A phenylalanine on one of the target's strands stood at the centre of this site, touched by both helices of a 63-residue minibinder. The target was a USP domain-containing protein from Fomitopsidaceae, possibly just one domain of it. Every structure and binding outcome here was computed, and none was measured.

Target sequence: MAFNVYQADNTKLGKNITVPTSQGQVDYQLVGVIYYGGHHFTCRIITPDGHIWMNDGRTMGGKCEYDGKVKVSEIDRLKSLGSRNMTVAVYLRVL

Starting binder: MNPPLKIILKGGEEIEADDEEEAIEAVYEELKEDFGIDDEDEKEDFEFEFREIMKAIEKFYLQ

Predicted complex (target, then binder):
Amino acid sequence: MAFNVYQADNTKLGKNITVPTSQGQVDYQLVGVIYYGGHHFTCRIITPDGHIWMNDGRTMGGKCEYDGKVKVSEIDRLKSLGSRNMTVAVYLRVL
Amino acid sequence: MNPPLKIILKGGEEIEADDEEEAIEAVYEELKEDFGIDDEDEKEDFEFEFREIMKAIEKFYLQ
Repeated sequence: MAFNVYQADNTKLGKNITVPTSQGQVDYQLVGVIYYGGHHFTCRIITPDGHIWMNDGRTMGGKCEYDGKVKVSEIDRLKSLGSRNMTVAVYLRVL
Repeated sequence: MNPPLKIILKGGEEIEADDEEEAIEAVYEELKEDFGIDDEDEKEDFEFEFREIMKAIEKFYLQ
């Protein structure tokens, strides 16, 4: 089954996916999203406590700005950041 | 093998990588094709953001 961040379950905040493997199921958690538009990339970073941080390397360097908490009712807001649309979702295996 | 990263592109393509450099190269090649990008400045721009995410993983998840 293909996972698409645009189709992530809004009631779960889009934070987790489960991938079947030959040795059982493996869980992954969303840790980052990259956006593209106007010839420029930006990102969001999700920390383990569910808080979201934004970065725009062109204007902020390595500094990040707080962007609130991951909320079930607002999961669709992760599909874009300003005028830029999501192009990459990064998941990390849950240990 | 269950690699530590799973990367999902907007078109639904999934990329699995064992480390950061492998991930950057694989993902950017797909983005380059999808968006028609061949500008070195945009590549560095992508790498910067991707590495910021990887730094956060190291700092907050892999303690």

That residue was target Phe41. Beside it, the binder's second helix lay across target Ile34 and Cys43, while the binder's first strand paired with the target backbone at Ala89, Tyr91 and Arg93. The starting design served as the first running best.

## Step 1: Ile8, Phe48, Glu49

Per the model, glutamate in place of binder Ile8 and Phe48, with aspartate in place of Glu49, probably impaired recognition of the target. Glu8 kept its strand pairing, but Glu48 no longer reached target Gly61, and the shorter Asp49 lost target Phe41 and Asn55. Thinner packing along the second helix may have been the cost.

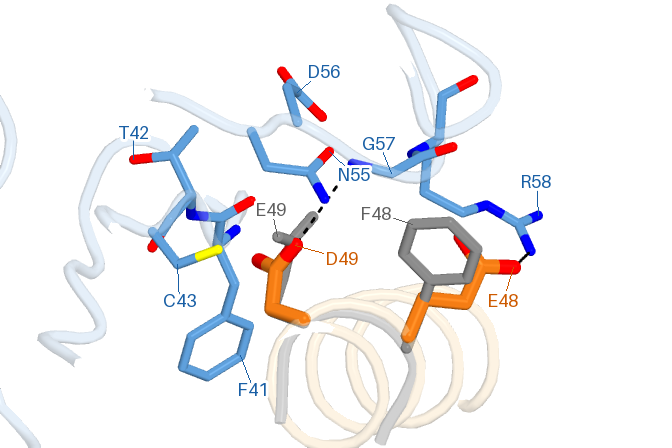
Aspartate in place of Glu49 and glutamate in place of Phe48, with old side chains gray, new ones orange, and target residues including Phe41, Asn55 and Gly57 blue. Dashes in these pictures mark polar contacts in a single prediction; the text follows the consensus of the predictions, so the two can differ.

## Step 2: Lys10, Phe46, Ile53

Leucine in place of Lys10, histidine in place of Phe46 and methionine in place of Ile53 appeared to impair predicted binding severely. His46 left target Ile34 for Tyr36 and His39, Met53 gave up target Gly32 and Val90, and binder Asp45 lost its hydrogen bonds. A polar ring plausibly suited this hydrophobic patch poorly, though its effect was not isolated.

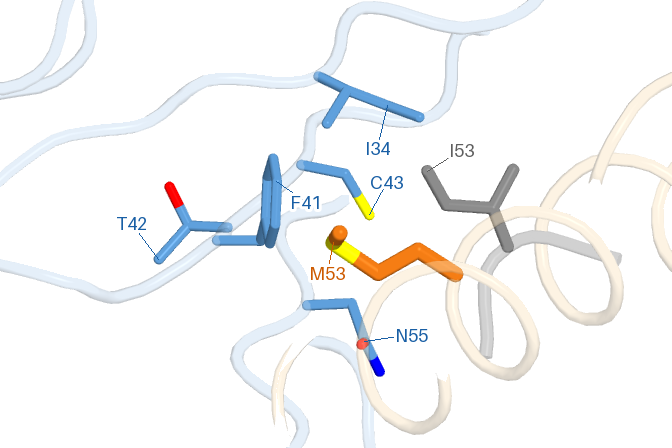
Methionine in place of Ile53 near target Ile34, Phe41 and Cys43, with the old binder laid onto the new pose.

## Step 3: Pro4, Ile8

Leucine in place of Pro4 and proline in place of Ile8 were expected to leave the complex about as strong. Proline has no amide hydrogen to donate, and position 8 lost its backbone bond to target Ala89. The binder shifted, pairing residue 4 with target Tyr91 instead of Arg93. The contacts did not explain why this was tolerated, and the running best stayed.

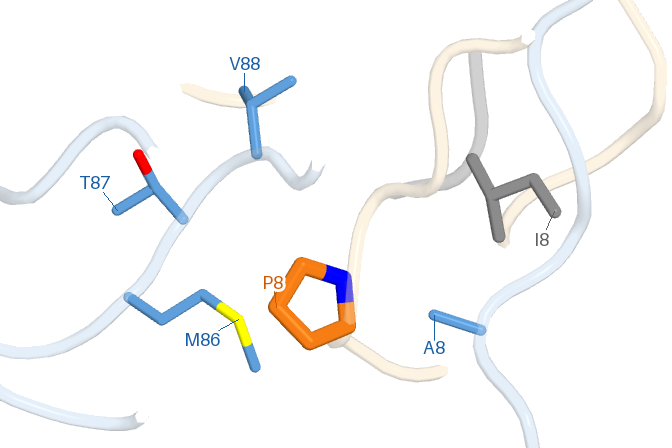
Proline in place of Ile8 near target Thr87 and Val88, with the old binder laid onto the new pose.

## Step 4: Val27, Glu42, Glu52

With phenylalanine in place of Val27 and alanine in place of both Glu42 and Glu52, computed affinity moved downward. Phe27 lost valine's contact with target Val88, and Ala42 could not reproduce glutamate's hydrogen bonds to target Tyr36 and His39. Either loss could have mattered, whereas Glu52 had only grazed the target.

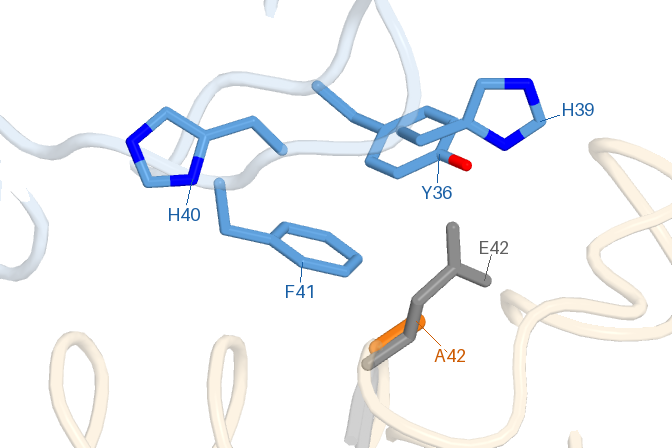
Alanine in place of Glu42 near target Tyr36, His39 and Phe41.

## Step 5: Leu9, Phe46, Ile53

The bottom line on phenylalanine in place of Leu9, leucine in place of Phe46 and alanine in place of Ile53 was much poorer predicted binding. Phe9 still met target Val88, but Leu46 left target Ile34, Ala53 fell short of target Gly32 and Val90, and the binder moved. The smaller side chains probably underfilled the hydrophobic centre.

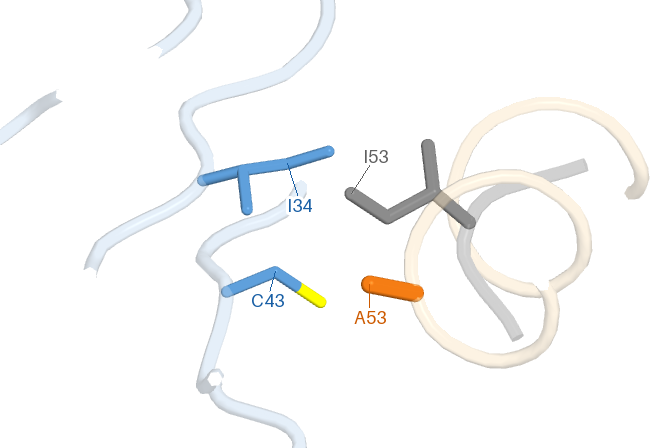
Alanine in place of Ile53 near target Ile34 and Cys43, with the old binder laid onto the new pose.

## Step 6: Lys6, Lys10, Asp45

Introducing tryptophan in place of Lys6, isoleucine in place of Lys10 and methionine in place of Asp45 lowered modelled affinity. Position 6 moved from target Val19 and Tyr28 to Val90 and Leu92, and backbone bonds to target Thr87, Ala89 and Tyr91 disappeared, suggesting a slipped strand. Met45 also forfeited aspartate's hydrogen bonds to target His40 and Phe41.

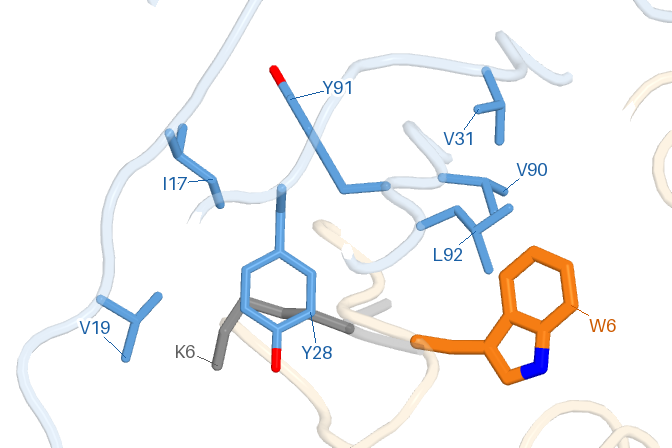
Tryptophan in place of Lys6 near target Val19, Tyr28, Val90 and Leu92.

## Step 7: Glu49, Tyr61

Per the model, tryptophan in place of Glu49 and isoleucine in place of Tyr61 probably impaired recognition. Trp49 covered much the same surface as glutamate. Tyr61, however, had spanned target Gln29, Val31, Thr47, Pro48 and Leu92 and hydrogen-bonded to the backbone of target Ile46. Ile61 kept only Leu92, so losing the ring and its hydroxyl may have contributed.

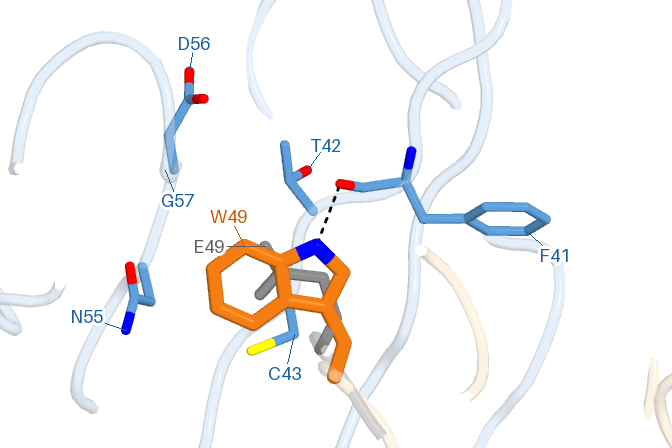
Tryptophan in place of Glu49 near target Phe41, Cys43 and Asn55.

## Step 8: Phe50, Phe60

Asparagine in place of Phe50 and methionine in place of Phe60 appeared to impair modelled binding greatly. Phe50 had rested on target Ile34, which the small, polar Asn50 only brushed. Met60 traded target Pro48 for Ile45, Trp53 and Cys64. Reduced hydrophobic cover over Ile34 was a plausible cause.

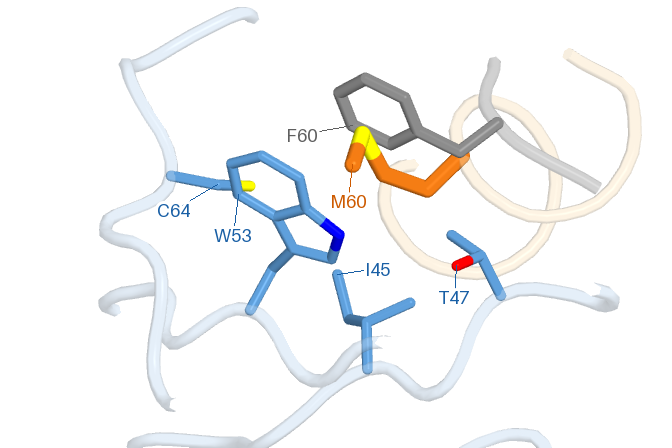
Methionine in place of Phe60 near target Ile45, Thr47, Trp53 and Cys64, with the old binder laid onto the new pose.

## Step 9: Leu31, Ile37, Phe46

Alanine in place of Leu31, histidine in place of Ile37 and methionine in place of Phe46 were expected to weaken the complex. The original side chains had all leaned on target Phe41. Ala31 and His37 made no lasting contact, and Met46 kept target Phe41 but lost Ile34, which probably loosened the nonpolar cluster.

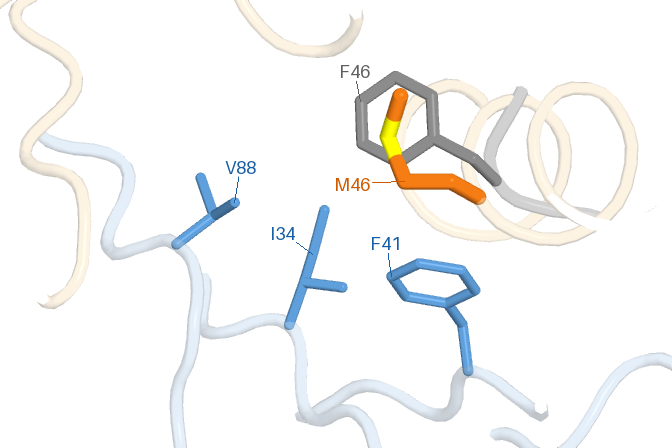
Methionine in place of Phe46 near target Ile34, Phe41 and Val88.

## Step 10: Pro4, Lys6

With leucine in place of Pro4 and arginine in place of Lys6, predicted affinity hardly moved. Both kept their backbone pairing, while Leu4 added target Met1 and Leu92 and Arg6 added target Tyr6. The extra contact brought no evident benefit, and neither substitution was retained.

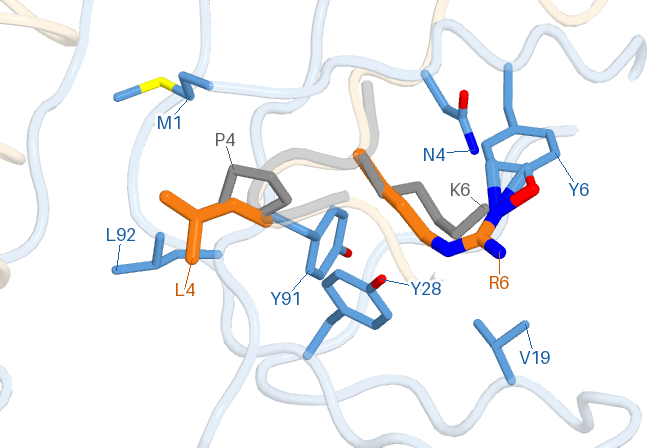
Arginine in place of Lys6 and leucine in place of Pro4 near target Tyr6, Val19, Tyr28 and Leu92.

## Step 11: Lys6, Glu14, Phe60

The bottom line on tyrosine in place of Lys6, valine in place of Glu14 and serine in place of Phe60 was improved predicted binding. Binder Tyr6 kept lysine's contacts and added target Ile17. Glu14 had made no stable contact, but Val14 paired with the backbone of target Tyr6, while binder Gly12 and Glu16 paired with target Ala8 and Asn4. Valine's preference for strands may have encouraged this new seam. Ser60 kept target Pro48 but lost Thr47. All three substitutions entered the running best and shared the credit.

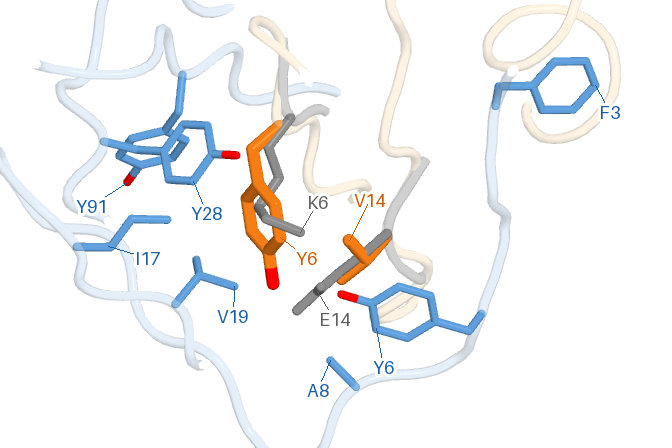
Tyrosine in place of Lys6 and valine in place of Glu14 near target Tyr6, Ala8, Ile17 and Tyr28.

## Step 12: Glu22, Ala26, Phe50

Introducing histidine in place of Glu22, leucine in place of Ala26 and valine in place of Phe50 lowered computed affinity. Positions 22 and 26 lost target Phe3, although Val50 still touched target Ile34. The second strand's new backbone bonds also vanished, perhaps because a bulkier residue 26 displaced the target's N-terminal segment.

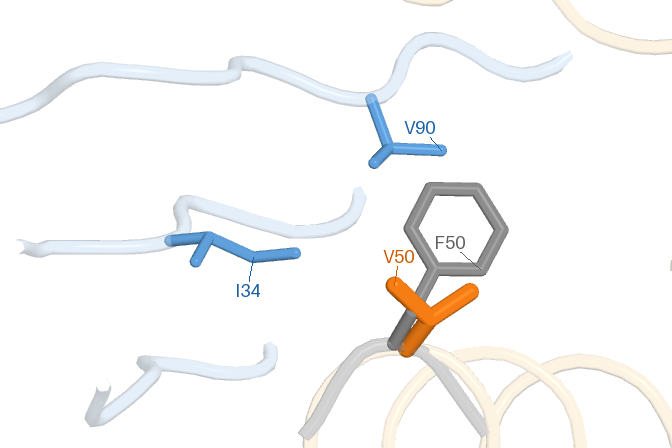
Valine in place of Phe50 near target Ile34 and Val90.

## Step 13: Lys10, Ser60

Per the model, phenylalanine in place of Lys10 and glutamine in place of Ser60 probably impaired recognition. Gln60 regained target Thr47, but Phe10 lost the backbone bond to target Thr87, and the binder shifted, rearranging its N-terminal contacts. Disturbed strand pairing may have outweighed the added contact.

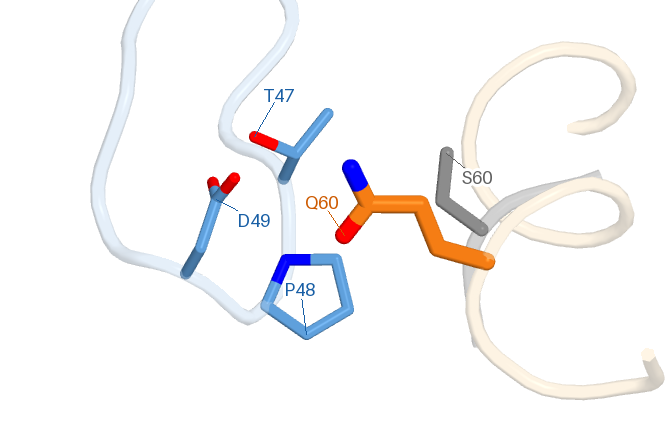
Glutamine in place of Ser60 near target Thr47 and Pro48.

## Step 14: Ala17, Ala26, Glu52

Proline in place of Ala17, aspartate in place of Ala26 and tyrosine in place of Glu52 appeared to impair predicted binding sharply. Both alanines had nestled against target Phe3, and neither replacement did. Tyr52 reached target Gly57, and the binder changed position. A strand-breaking proline and a charge beside an aromatic ring were both plausible liabilities.

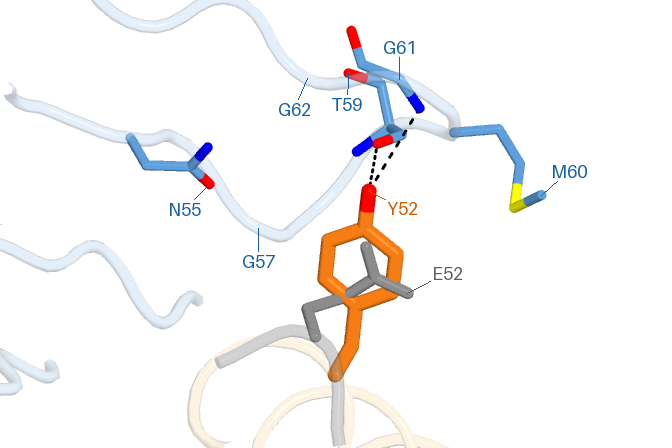
Tyrosine in place of Glu52 near target Asn55, Gly57 and Gly62, with the old binder laid onto the new pose.

## Step 15: Asn2, Ile15, Asp41

Proline in place of Asn2, valine in place of Ile15 and glutamate in place of Asp41 were expected to leave the complex essentially unchanged in strength. Pro2 preserved contacts with target Val26 and Arg93, Val15 still met target Val5, and binder residue 41 stayed off the interface. None was carried forward.

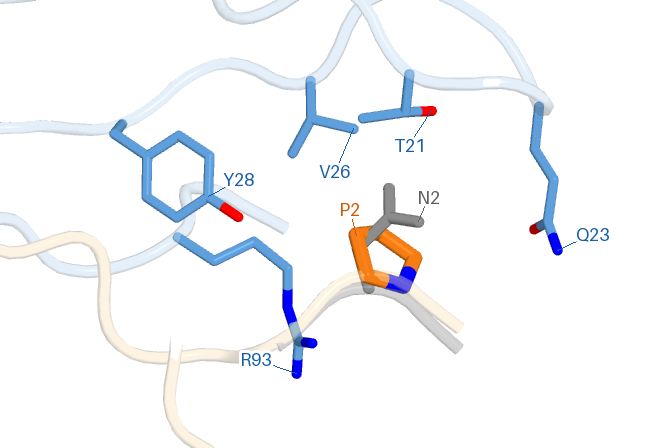
Proline in place of Asn2 near target Val26 and Arg93.

## Step 16: Asn2, Pro4

With proline in place of Asn2 and leucine in place of Pro4, predicted affinity moved upward, and both joined the running best. Pro2 kept asparagine's contacts, Leu4 added target Leu92, and binder Pro3 gained a backbone hydrogen bond to target Arg93. Each substitution had appeared in neutral steps, so the benefit probably depended on their combination or their surroundings.

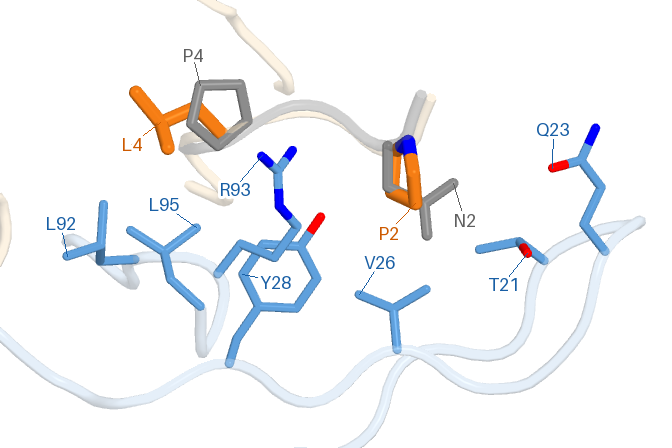
Proline in place of Asn2 and leucine in place of Pro4 near target Val26, Leu92 and Arg93.

## Step 17: Leu5, Glu16, Leu62

The bottom line on serine in place of Leu5, methionine in place of Glu16 and histidine in place of Leu62 was far poorer computed binding. Met16 lost glutamate's backbone pairing with target Asn4 and its hydrogen bond to target Tyr6, possibly fraying that seam. Both leucines had only skimmed the target, so any role of theirs was unclear from the contacts.

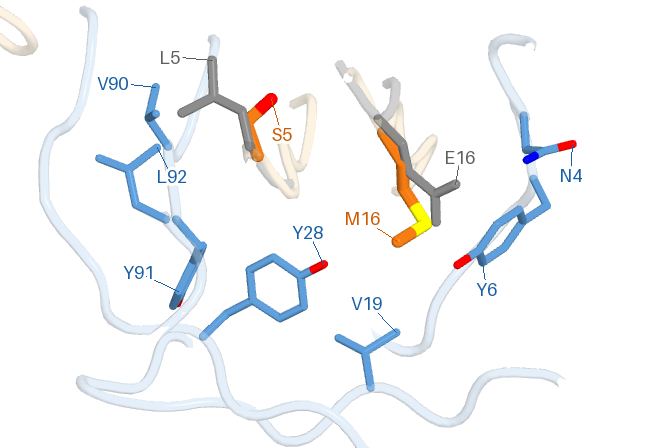
Methionine in place of Glu16 and serine in place of Leu5 near target Asn4, Tyr6, Tyr91 and Leu92.

## Step 18: Ile8, Ile53

Introducing lysine in place of Ile8 and valine in place of Ile53 kept modelled affinity about level. Lys8 retained the pairing with target Ala89 and added hydrogen bonds to the backbone of target Asn10 and Lys12. Val53, still branched and hydrophobic, exchanged target Ile34 for Val90. The running best stood.

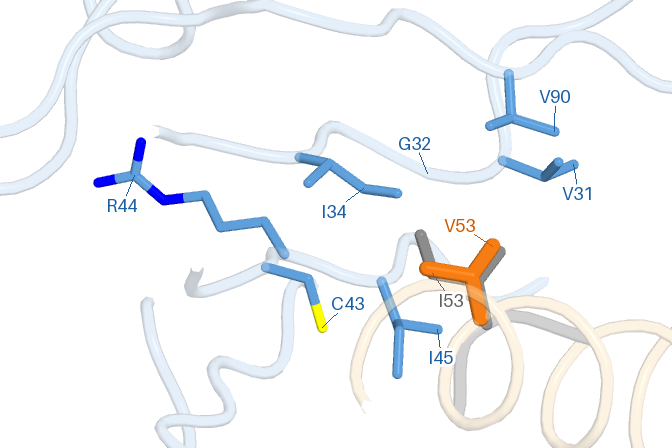
Valine in place of Ile53 near target Gly32, Ile34, Cys43 and Val90.

## What this target wants

The overall best came from step 16 and differed from the start by Pro2, Leu4, Tyr6, Val14 and Ser60.

Final binder: MPPLLYIILKGGEVIEADDEEEAIEAVYEELKEDFGIDDEDEKEDFEFEFREIMKAIEKSYLQ

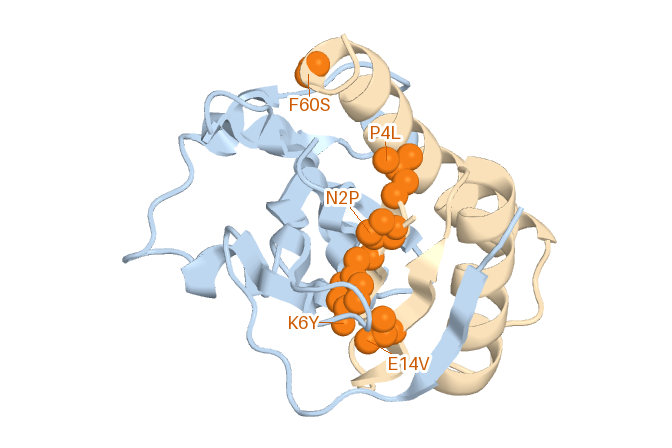
The whole final complex, with the target pale blue, the binder pale orange and side chains differing from the start as orange spheres.

Because substitutions always came in groups, preferences at single positions remained inferences. The predictions favored backbone pairing along both binder strands, the first with target Ala89 to Arg93 and the second with target Asn4 to Ala8. Binder Pro2, Leu4, Tyr6, Val14 and Glu16 suited that arrangement, as did small alanines at 17 and 26 near target Phe3.

Over target Ile34 and Phe41, they favored hydrophobic cover from binder Leu31 and Ile37, phenylalanines at 46 and 50, and isoleucine or valine at 53. Around this patch, they favored hydrogen bonds from the acidic binder residues Glu42, Asp45 and Glu49, with Tyr61 anchoring the helix end. The changes to avoid, by these predictions, were smaller or polar side chains in the hydrophobic centre, removal of those hydrogen-bonding groups, hydrophobic replacements for binder Lys10, and bulk or charge at binder position 26.